The site on this bacterial HTH hxlR-type domain-containing protein poses a problem of mixed chemistry. Oily side chains and exposed loop backbone lie among glutamates and arginines, so a binder has to cover nonpolar surface without leaving polar groups stranded.

Target sequence: MRKTEKRSDCPISRTLDIFGDKWTLLIMRDLAFRGFQFYNEFLDSGEGIATNVLSDRLKMLEDKGIIISKKYEKLKTRKQYGLTKIGINTVPIILEMLVWGVNFDDSTIVVPEFYERFLNDKESLLKEVMTSLEEGMHKNFC

Starting binder, a helical minibinder: MSAKEMLKFIEQNGGKSSEKTLEDFLVEELLKRYPDVDREEAKKAVYEFFARFLKYYLKGGSYTDEEIIEVLKKILRQKDMLVFYIYLQLRRR

This is the structural model for those sequences.
Amino acid sequence: MRKTEKRSDCPISRTLDIFGDKWTLLIMRDLAFRGFQFYNEFLDSGEGIATNVLSDRLKMLEDKGIIISKKYEKLKTRKQYGLTKIGINTVPIILEMLVWGVNFDDSTIVVPEFYERFLNDKESLLKEVMTSLEEGMHKNFC
Amino acid sequence: MSAKEMLKFIEQNGGKSSEKTLEDFLVEELLKRYPDVDREEAKKAVYEFFARFLKYYLKGGSYTDEEIIEVLKKILRQKDMLVFYIYLQLRRR
């Protein structure tokens, strides 16, 4: 059964249709900041995602142009996933969530040098991260 | 060596005794993820970062081996983000 196509005109609400469960943003985190590229890496990330959920979320993200995949050159039975430019533009959002989370829950852990740079030198750090991801996208998918 | 095996090594051998092994583990993790990086450059970057990370958590005073173990466990839990960040530092050079 098809659900209603559009719930709201609010862009935040529309964003939640993609990122409103934890799984899609955790996949984006793993692609952007952990160098993950393969299904088994996302599955074994420690977040407890079920196989059917992971498959569905990867497919949805790809269908929307947020991520891309290809057959992996070294083992062609396996897909290699990466961020598109649209996907890379989520990096600032995820890093602001990181800052909020650190301040909300002091039991969380971060790489201190990365965190301090984000707080004190945000624009430079964002440029470095996003440029690195764009270079990886071009190397592997273009 | 897997992250599980590295954790077991730390727990069995203690903090001070595991620092070098964890450094070497991180070098191999970086090279697995970013195989185009020169091995000697990776070693230098990992060792420099590891020293700064330890200094951040262990500044001043004397620390028990148990306190060192907990810092090494924090490093290990963050290995993929650490390796990514070290790679960013290498690109700045």

Nothing here is measured in a lab: every structure, and every verdict on a mutation, comes from computation. Each design is compared with its parent, the best binder up to that point.

## Design 1

What happens with R to K at position 33 and F to Q at position 53?

Prediction: The design ranks far lower, and the parent stays. In binder helix 2, K33 keeps arginine's hydrogen bond to target G35's backbone and its salt bridge to target E41, but loses target F36. In helix 3, F53 lay against target P112, whereas Q53 only grazes it. Aromatic rings pack well on proline, so losing this one plausibly matters.

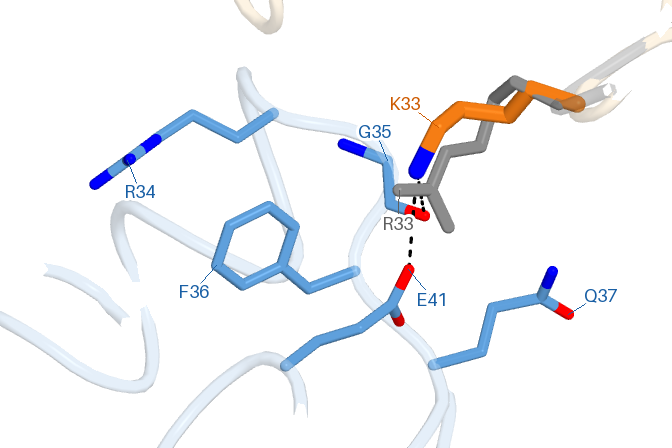
R to K at position 33 near target G35, F36 and E41, with the old side chain gray, the new one orange and target residues blue. Here and below, any dashes link polar atoms that lie close in one sampled model; the text goes by what most predictions agree on, which may be fewer bonds.

## Design 2

How does the binder fare with Y to S at position 57 and R to Y at position 91?

Prediction: Predicted binding is weaker, so both mutations are dropped. Serine in helix 3 no longer reaches target P112, and binder Y56 slips off that proline too. Loop residue Y91 still touches target S132 but trades a salt bridge with target E135 for a hydrogen bond. Either loss could contribute.

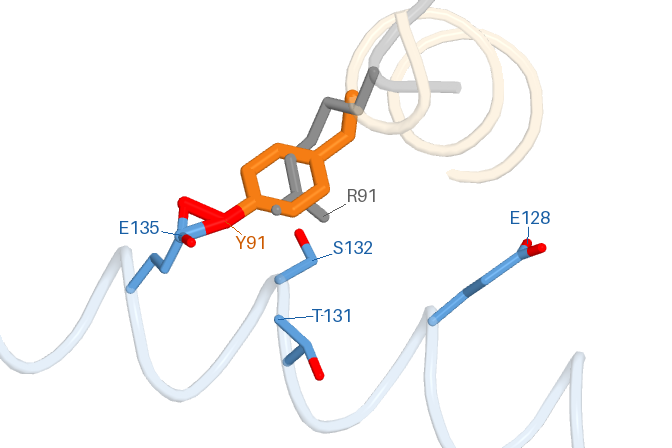
R to Y at position 91 near target S132 and E135.

## Design 3

What follows from R to K at position 33 with F to W at position 84?

Prediction: The pair is predicted to be neutral and is not kept. Binder K33 again loses target F36. In helix 4, the larger W84 adds target R34 and F114 to the F33 and V129 that phenylalanine touched, but binder D80 loses its salt bridge and Y85 its hydrogen bond. Gains and losses may cancel. Since K33 is tolerated here, Q53 becomes the likelier culprit in design 1.

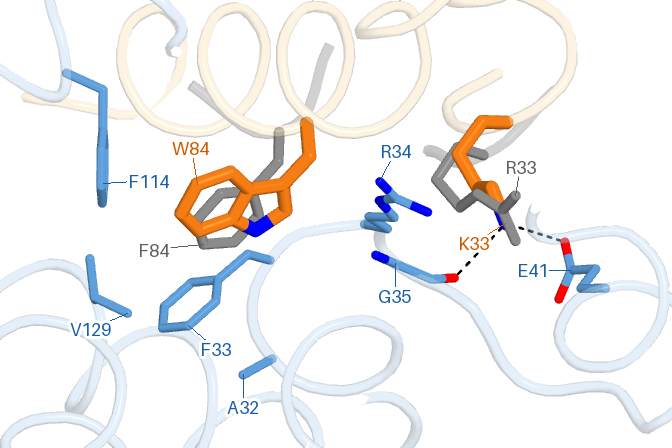
R to K at position 33 and F to W at position 84, with target F33, E41, F114 and V129.

## Design 4

What is the effect of Y to E at position 85 and R to E at position 91?

Prediction: Predicted affinity is far lower, and the parent stands. Y85, in helix 4, lay against target E113, F114 and R117 and hydrogen bonded to E113, while R91 paired with target E135. No reliable pose emerges, so the explanation is inference: an aromatic ring disappears, and both new acids would face acidic target residues.

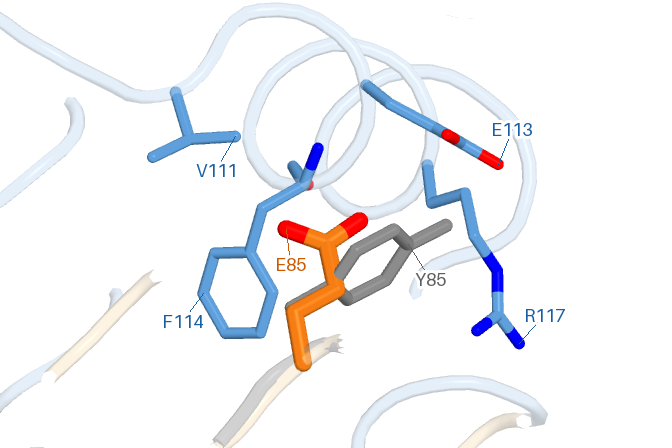
Y to E at position 85 near target E113, F114 and R117.

## Design 5

Where does the binder rank with Q to L at position 78 and F to W at position 84?

Prediction: It ranks higher and becomes the parent. In helix 4, L78 gives up glutamine's backbone hydrogen bonds but still rests on target I109, V110 and V111, a nonpolar stretch that should suit leucine. W84 again extends to target R34 and F114. The contrast with design 3 points toward L78, though neither mutation is tested alone.

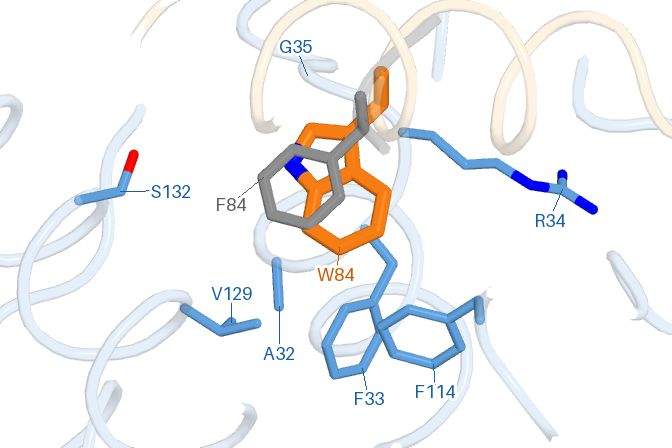
F to W at position 84 among target F33, R34, F114 and V129.

## Design 6

What comes of R to Y at position 52 and Y to R at position 87?

Prediction: Predicted binding is stronger, and both mutations carry forward. In helix 3, R52 formed a salt bridge with target E113; tyrosine instead lies across target P112, E113 and E116 and hydrogen bonds to E116. Nearby, binder Y57 gains a hydrogen bond to target V110's backbone. Position 87, in helix 4, has no lasting target contact either way, so the visible gains center on helix 3.

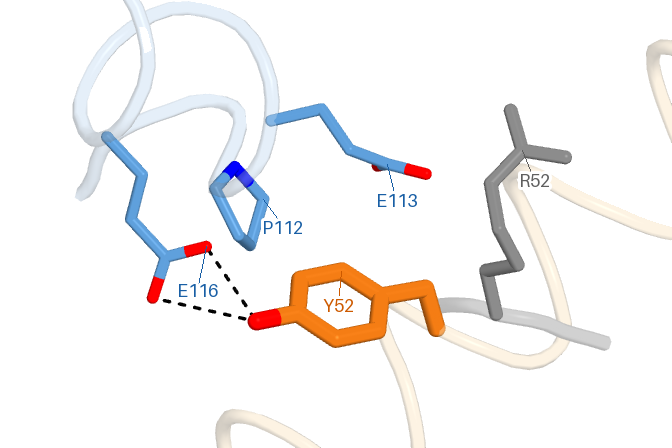
R to Y at position 52 beside target P112, E113 and E116.

## Design 7

How do F to Q at position 49 and Q to K at position 89 affect binding?

Prediction: They are predicted to be beneficial, giving a new parent. In helix 3, F49 merely touched target E113, whereas Q49 hydrogen bonds to it. In helix 4, K89 replaces glutamine's hydrogen bond to target E128 with a salt bridge to E113. Binder Y85 also gains hydrogen bonds to target E113 and R117. Surrounding the glutamate with donors and positive charge probably explains the gain.

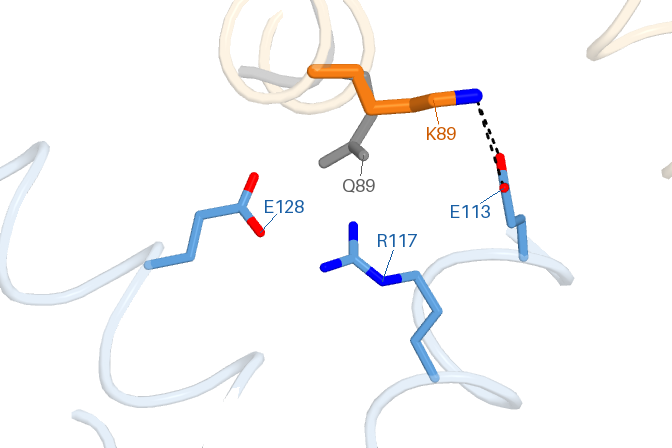
Q to K at position 89 near target E113, R117 and E128.

## Design 8

What results from W to L at position 84 and K to H at position 89?

Prediction: The design ranks lower and is set aside. W84 hydrogen bonded to target A32's backbone and touched target F33, R34, F114 and V129; the smaller leucine retains only F33. H89, shorter than lysine and mostly uncharged, loses the salt bridge to target E113. Both mutations remove contacts, so their shares are unclear.

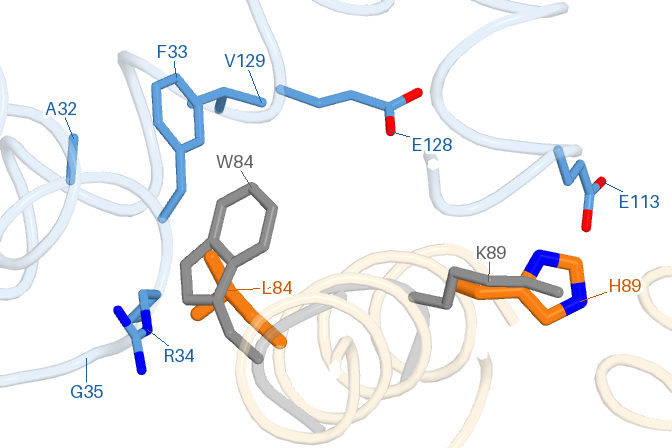
W to L at position 84 and K to H at position 89, with target F33, E113 and V129.

## Design 9

What do L to E at position 78 and Y to H at position 85 do?

Prediction: They are predicted to be highly deleterious, and neither is kept. No dependable pose is found. Glutamate would put a charge against target I109, V110 and V111, where leucine sat. Histidine probably cannot match Y85's reach, which let it cover target V111 and F114 while hydrogen bonding to E113 and R117.

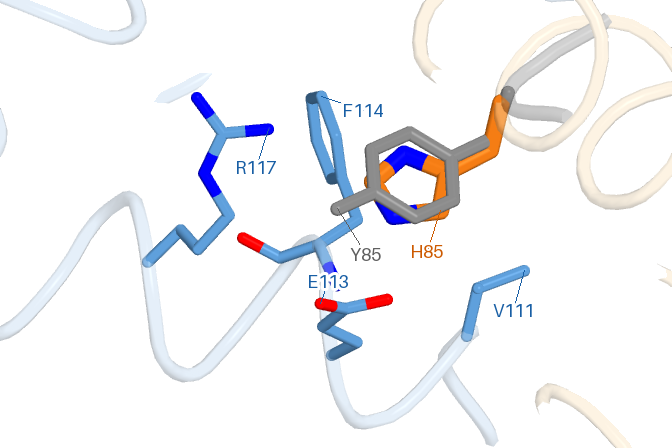
Y to H at position 85, laid onto the parent's pose, with target V111, E113, F114 and R117.

## Design 10

How does the design rank with K to R at position 89 and R to F at position 91?

Prediction: It ranks about level with the parent, which stays. Binder R89 preserves the salt bridge to target E113, so either long cation seems to serve. F91 loses the salt bridge to target E135 and settles on nothing else, suggesting that this loop contact contributes little.

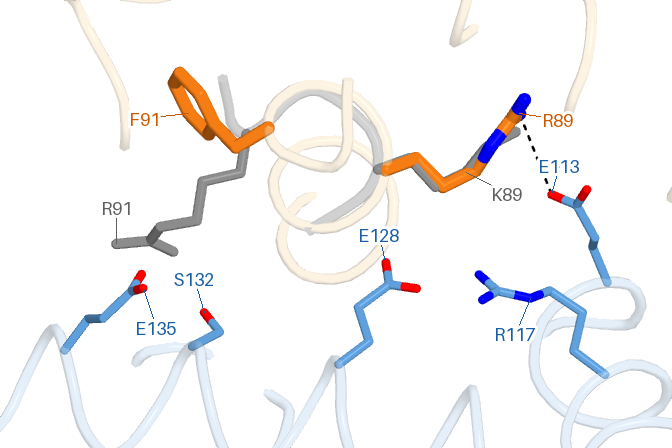
K to R at position 89 and R to F at position 91, with target E113 and E135.

## Design 11

What happens with M to H at position 81 and R to K at position 91?

Prediction: The mutations are predicted to be harmless but bring no gain, so the parent remains. In helix 4, H81 keeps methionine's contacts with target V111 and F114, and exchanges packing against target F33 for a hydrogen bond to its backbone, perhaps an even trade. K91 pairs with target E135 as arginine did.

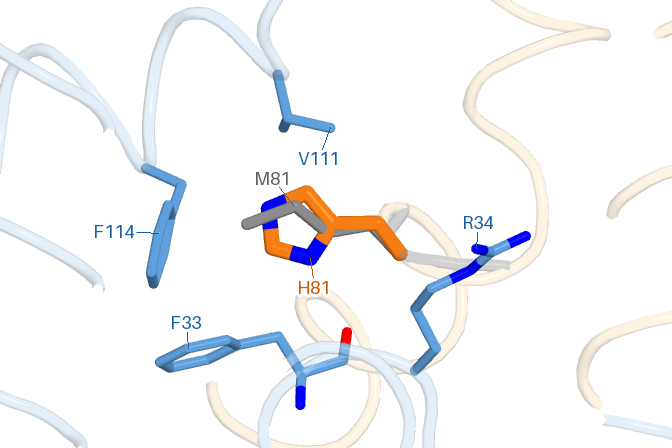
M to H at position 81 among target F33, V111 and F114.

## Design 12

What is the outcome of F to Y at position 53 and Y to K at position 56?

Prediction: Predicted binding is much weaker, and both are discarded. In the parent, both helix 3 rings rest on target P112. Y53 moves to target I109 and hydrogen bonds to V110's backbone, while K56 only brushes target D106 and T108. Binder Q49 and Y52 lose hold of target E113. The added hydroxyl, the missing ring, or both apparently displace the helix.

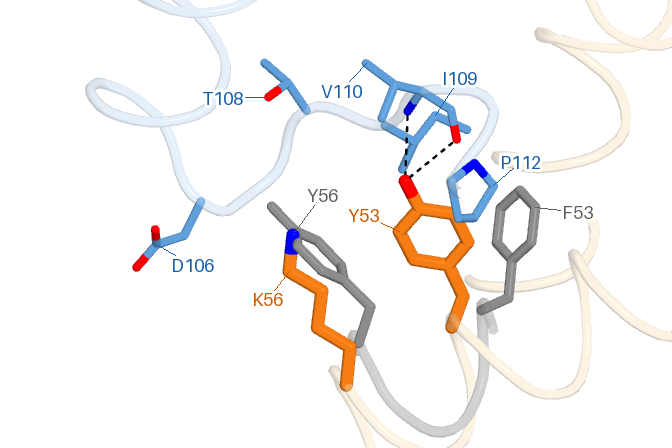
F to Y at position 53 and Y to K at position 56, with the parent laid onto the new pose, near target D106, I109, V110 and P112.

## Design 13

How does the binder respond to Y to F at position 52 and D to T at position 80?

Prediction: Predicted affinity is lower, so the parent holds. Binder F52 still touches target E113 but loses P112 and, lacking a hydroxyl, the hydrogen bond to E116. In helix 4, T80 stays against target R34 and F36, but a neutral hydrogen bond replaces aspartate's salt bridge to R34. Either could account for the drop.

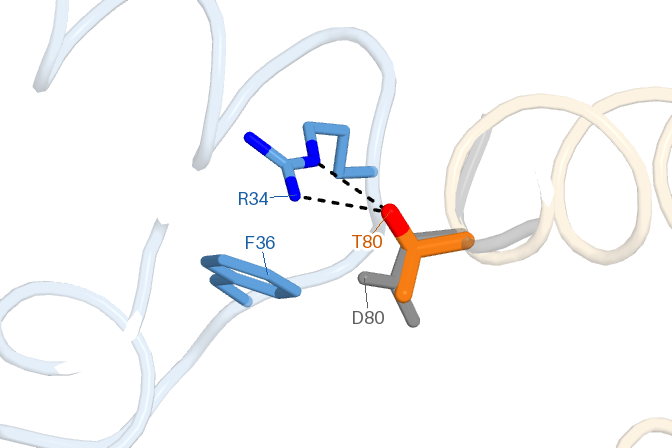
D to T at position 80 beside target R34 and F36.

## Design 14

What follows from Y to K at position 85 and L to K at position 88?

Prediction: The pair is predicted to be very harmful and goes no further. The binder finds no convincing pose. Both helix 4 residues covered nonpolar surface, Y85 on target V111 and F114, and L88 on target V129 beside E128. Lysines would likely cover it poorly despite the nearby glutamates, and K85 would approach target R117.

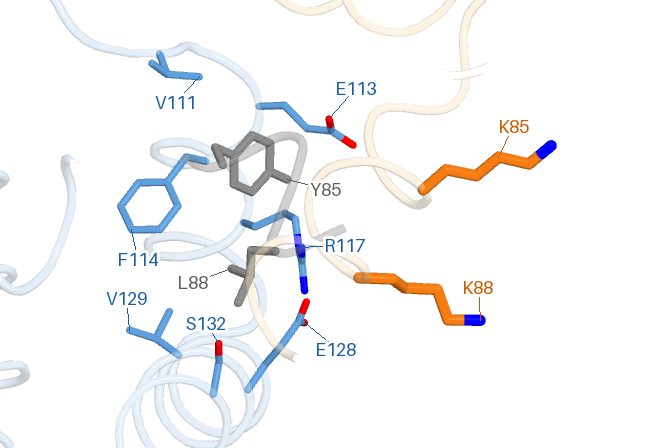
Y to K at position 85 and L to K at position 88, laid onto the parent's pose, with target F114, R117, E128 and V129.

## Design 15

What is the effect of Y to D at position 52 and R to V at position 77?

Prediction: Predicted binding is essentially unchanged, and the parent stays. In helix 4, V77 touches target I109 as arginine did. D52 gives up target P112 and E116 and hydrogen bonds to E113's backbone, close to that residue's negative charge. The contacts do not explain this tolerance, but it suggests Y52 is replaceable and shifts suspicion in design 13 toward T80.

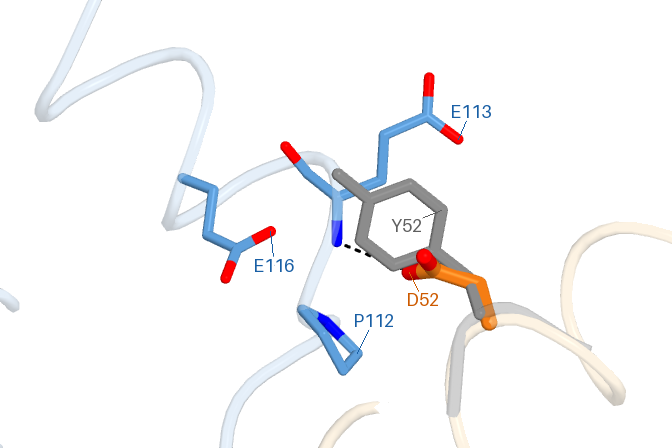
Y to D at position 52 near target P112, E113 and E116.

## Design 16

Where do F to Q at position 53 and R to H at position 77 leave the binder?

Prediction: It ranks far below the parent, which is retained. H77 maintains the contact with target I109. Q53 touches target P112 but loses V111, and binder Y85 loses its hydrogen bond to target E113. As in design 1, a polar amide seems a poor substitute for this nonpolar ring.

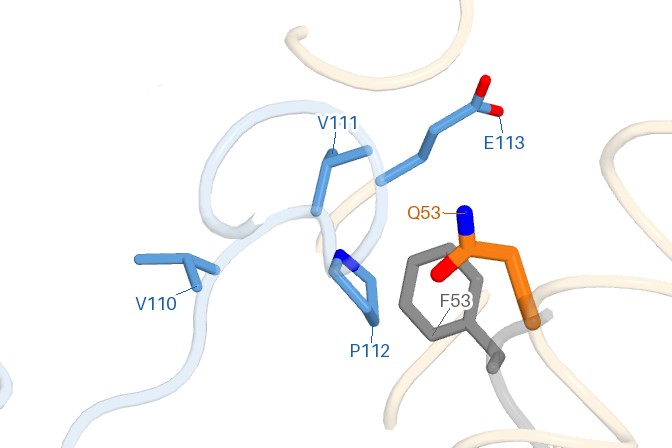
F to Q at position 53 beside target V111 and P112.

## What the target wants

Design 7 is the best overall, ranking far above the start with a confidently modelled interface. It combines the mutations of designs 5, 6 and 7.

Final sequence: MSAKEMLKFIEQNGGKSSEKTLEDFLVEELLKRYPDVDREEAKKAVYEQFAYFLKYYLKGGSYTDEEIIEVLKKILRLKDMLVWYIRLKLRRR

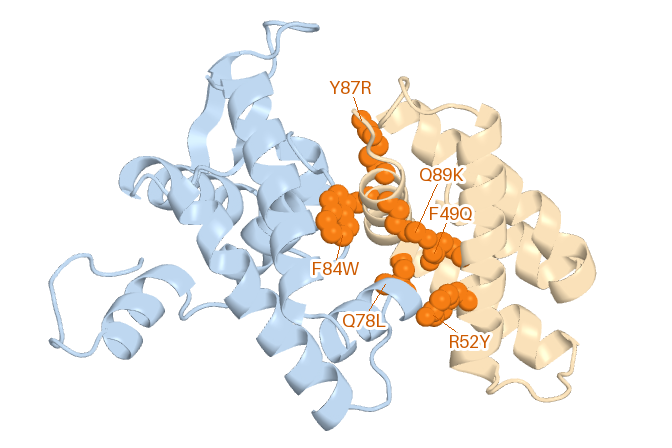
The final complex, with the target pale blue, the binder pale orange and side chains that differ from the start as orange spheres.

The predictions favor nonpolar cover for target I109 through P112, supplied by binder L78, F53, Y56 and Y57. They also favor a large aromatic at binder position 84, against target F33, F114 and V129, and tyrosine at 85, which both packs and hydrogen bonds. Every design replacing F53 or Y85 ranks far lower, though each carries a second mutation.

Around this core, the predictions favor a hydrogen bond donor at binder position 49 and a long cation at 89 for target E113, and aspartate at 80 for target R34. Binder positions 52, 77, 81 and 91 appear more forgiving. They disfavor charge at 78, 85 or 88, a smaller side chain at 84, and stripping the rings from around target P112.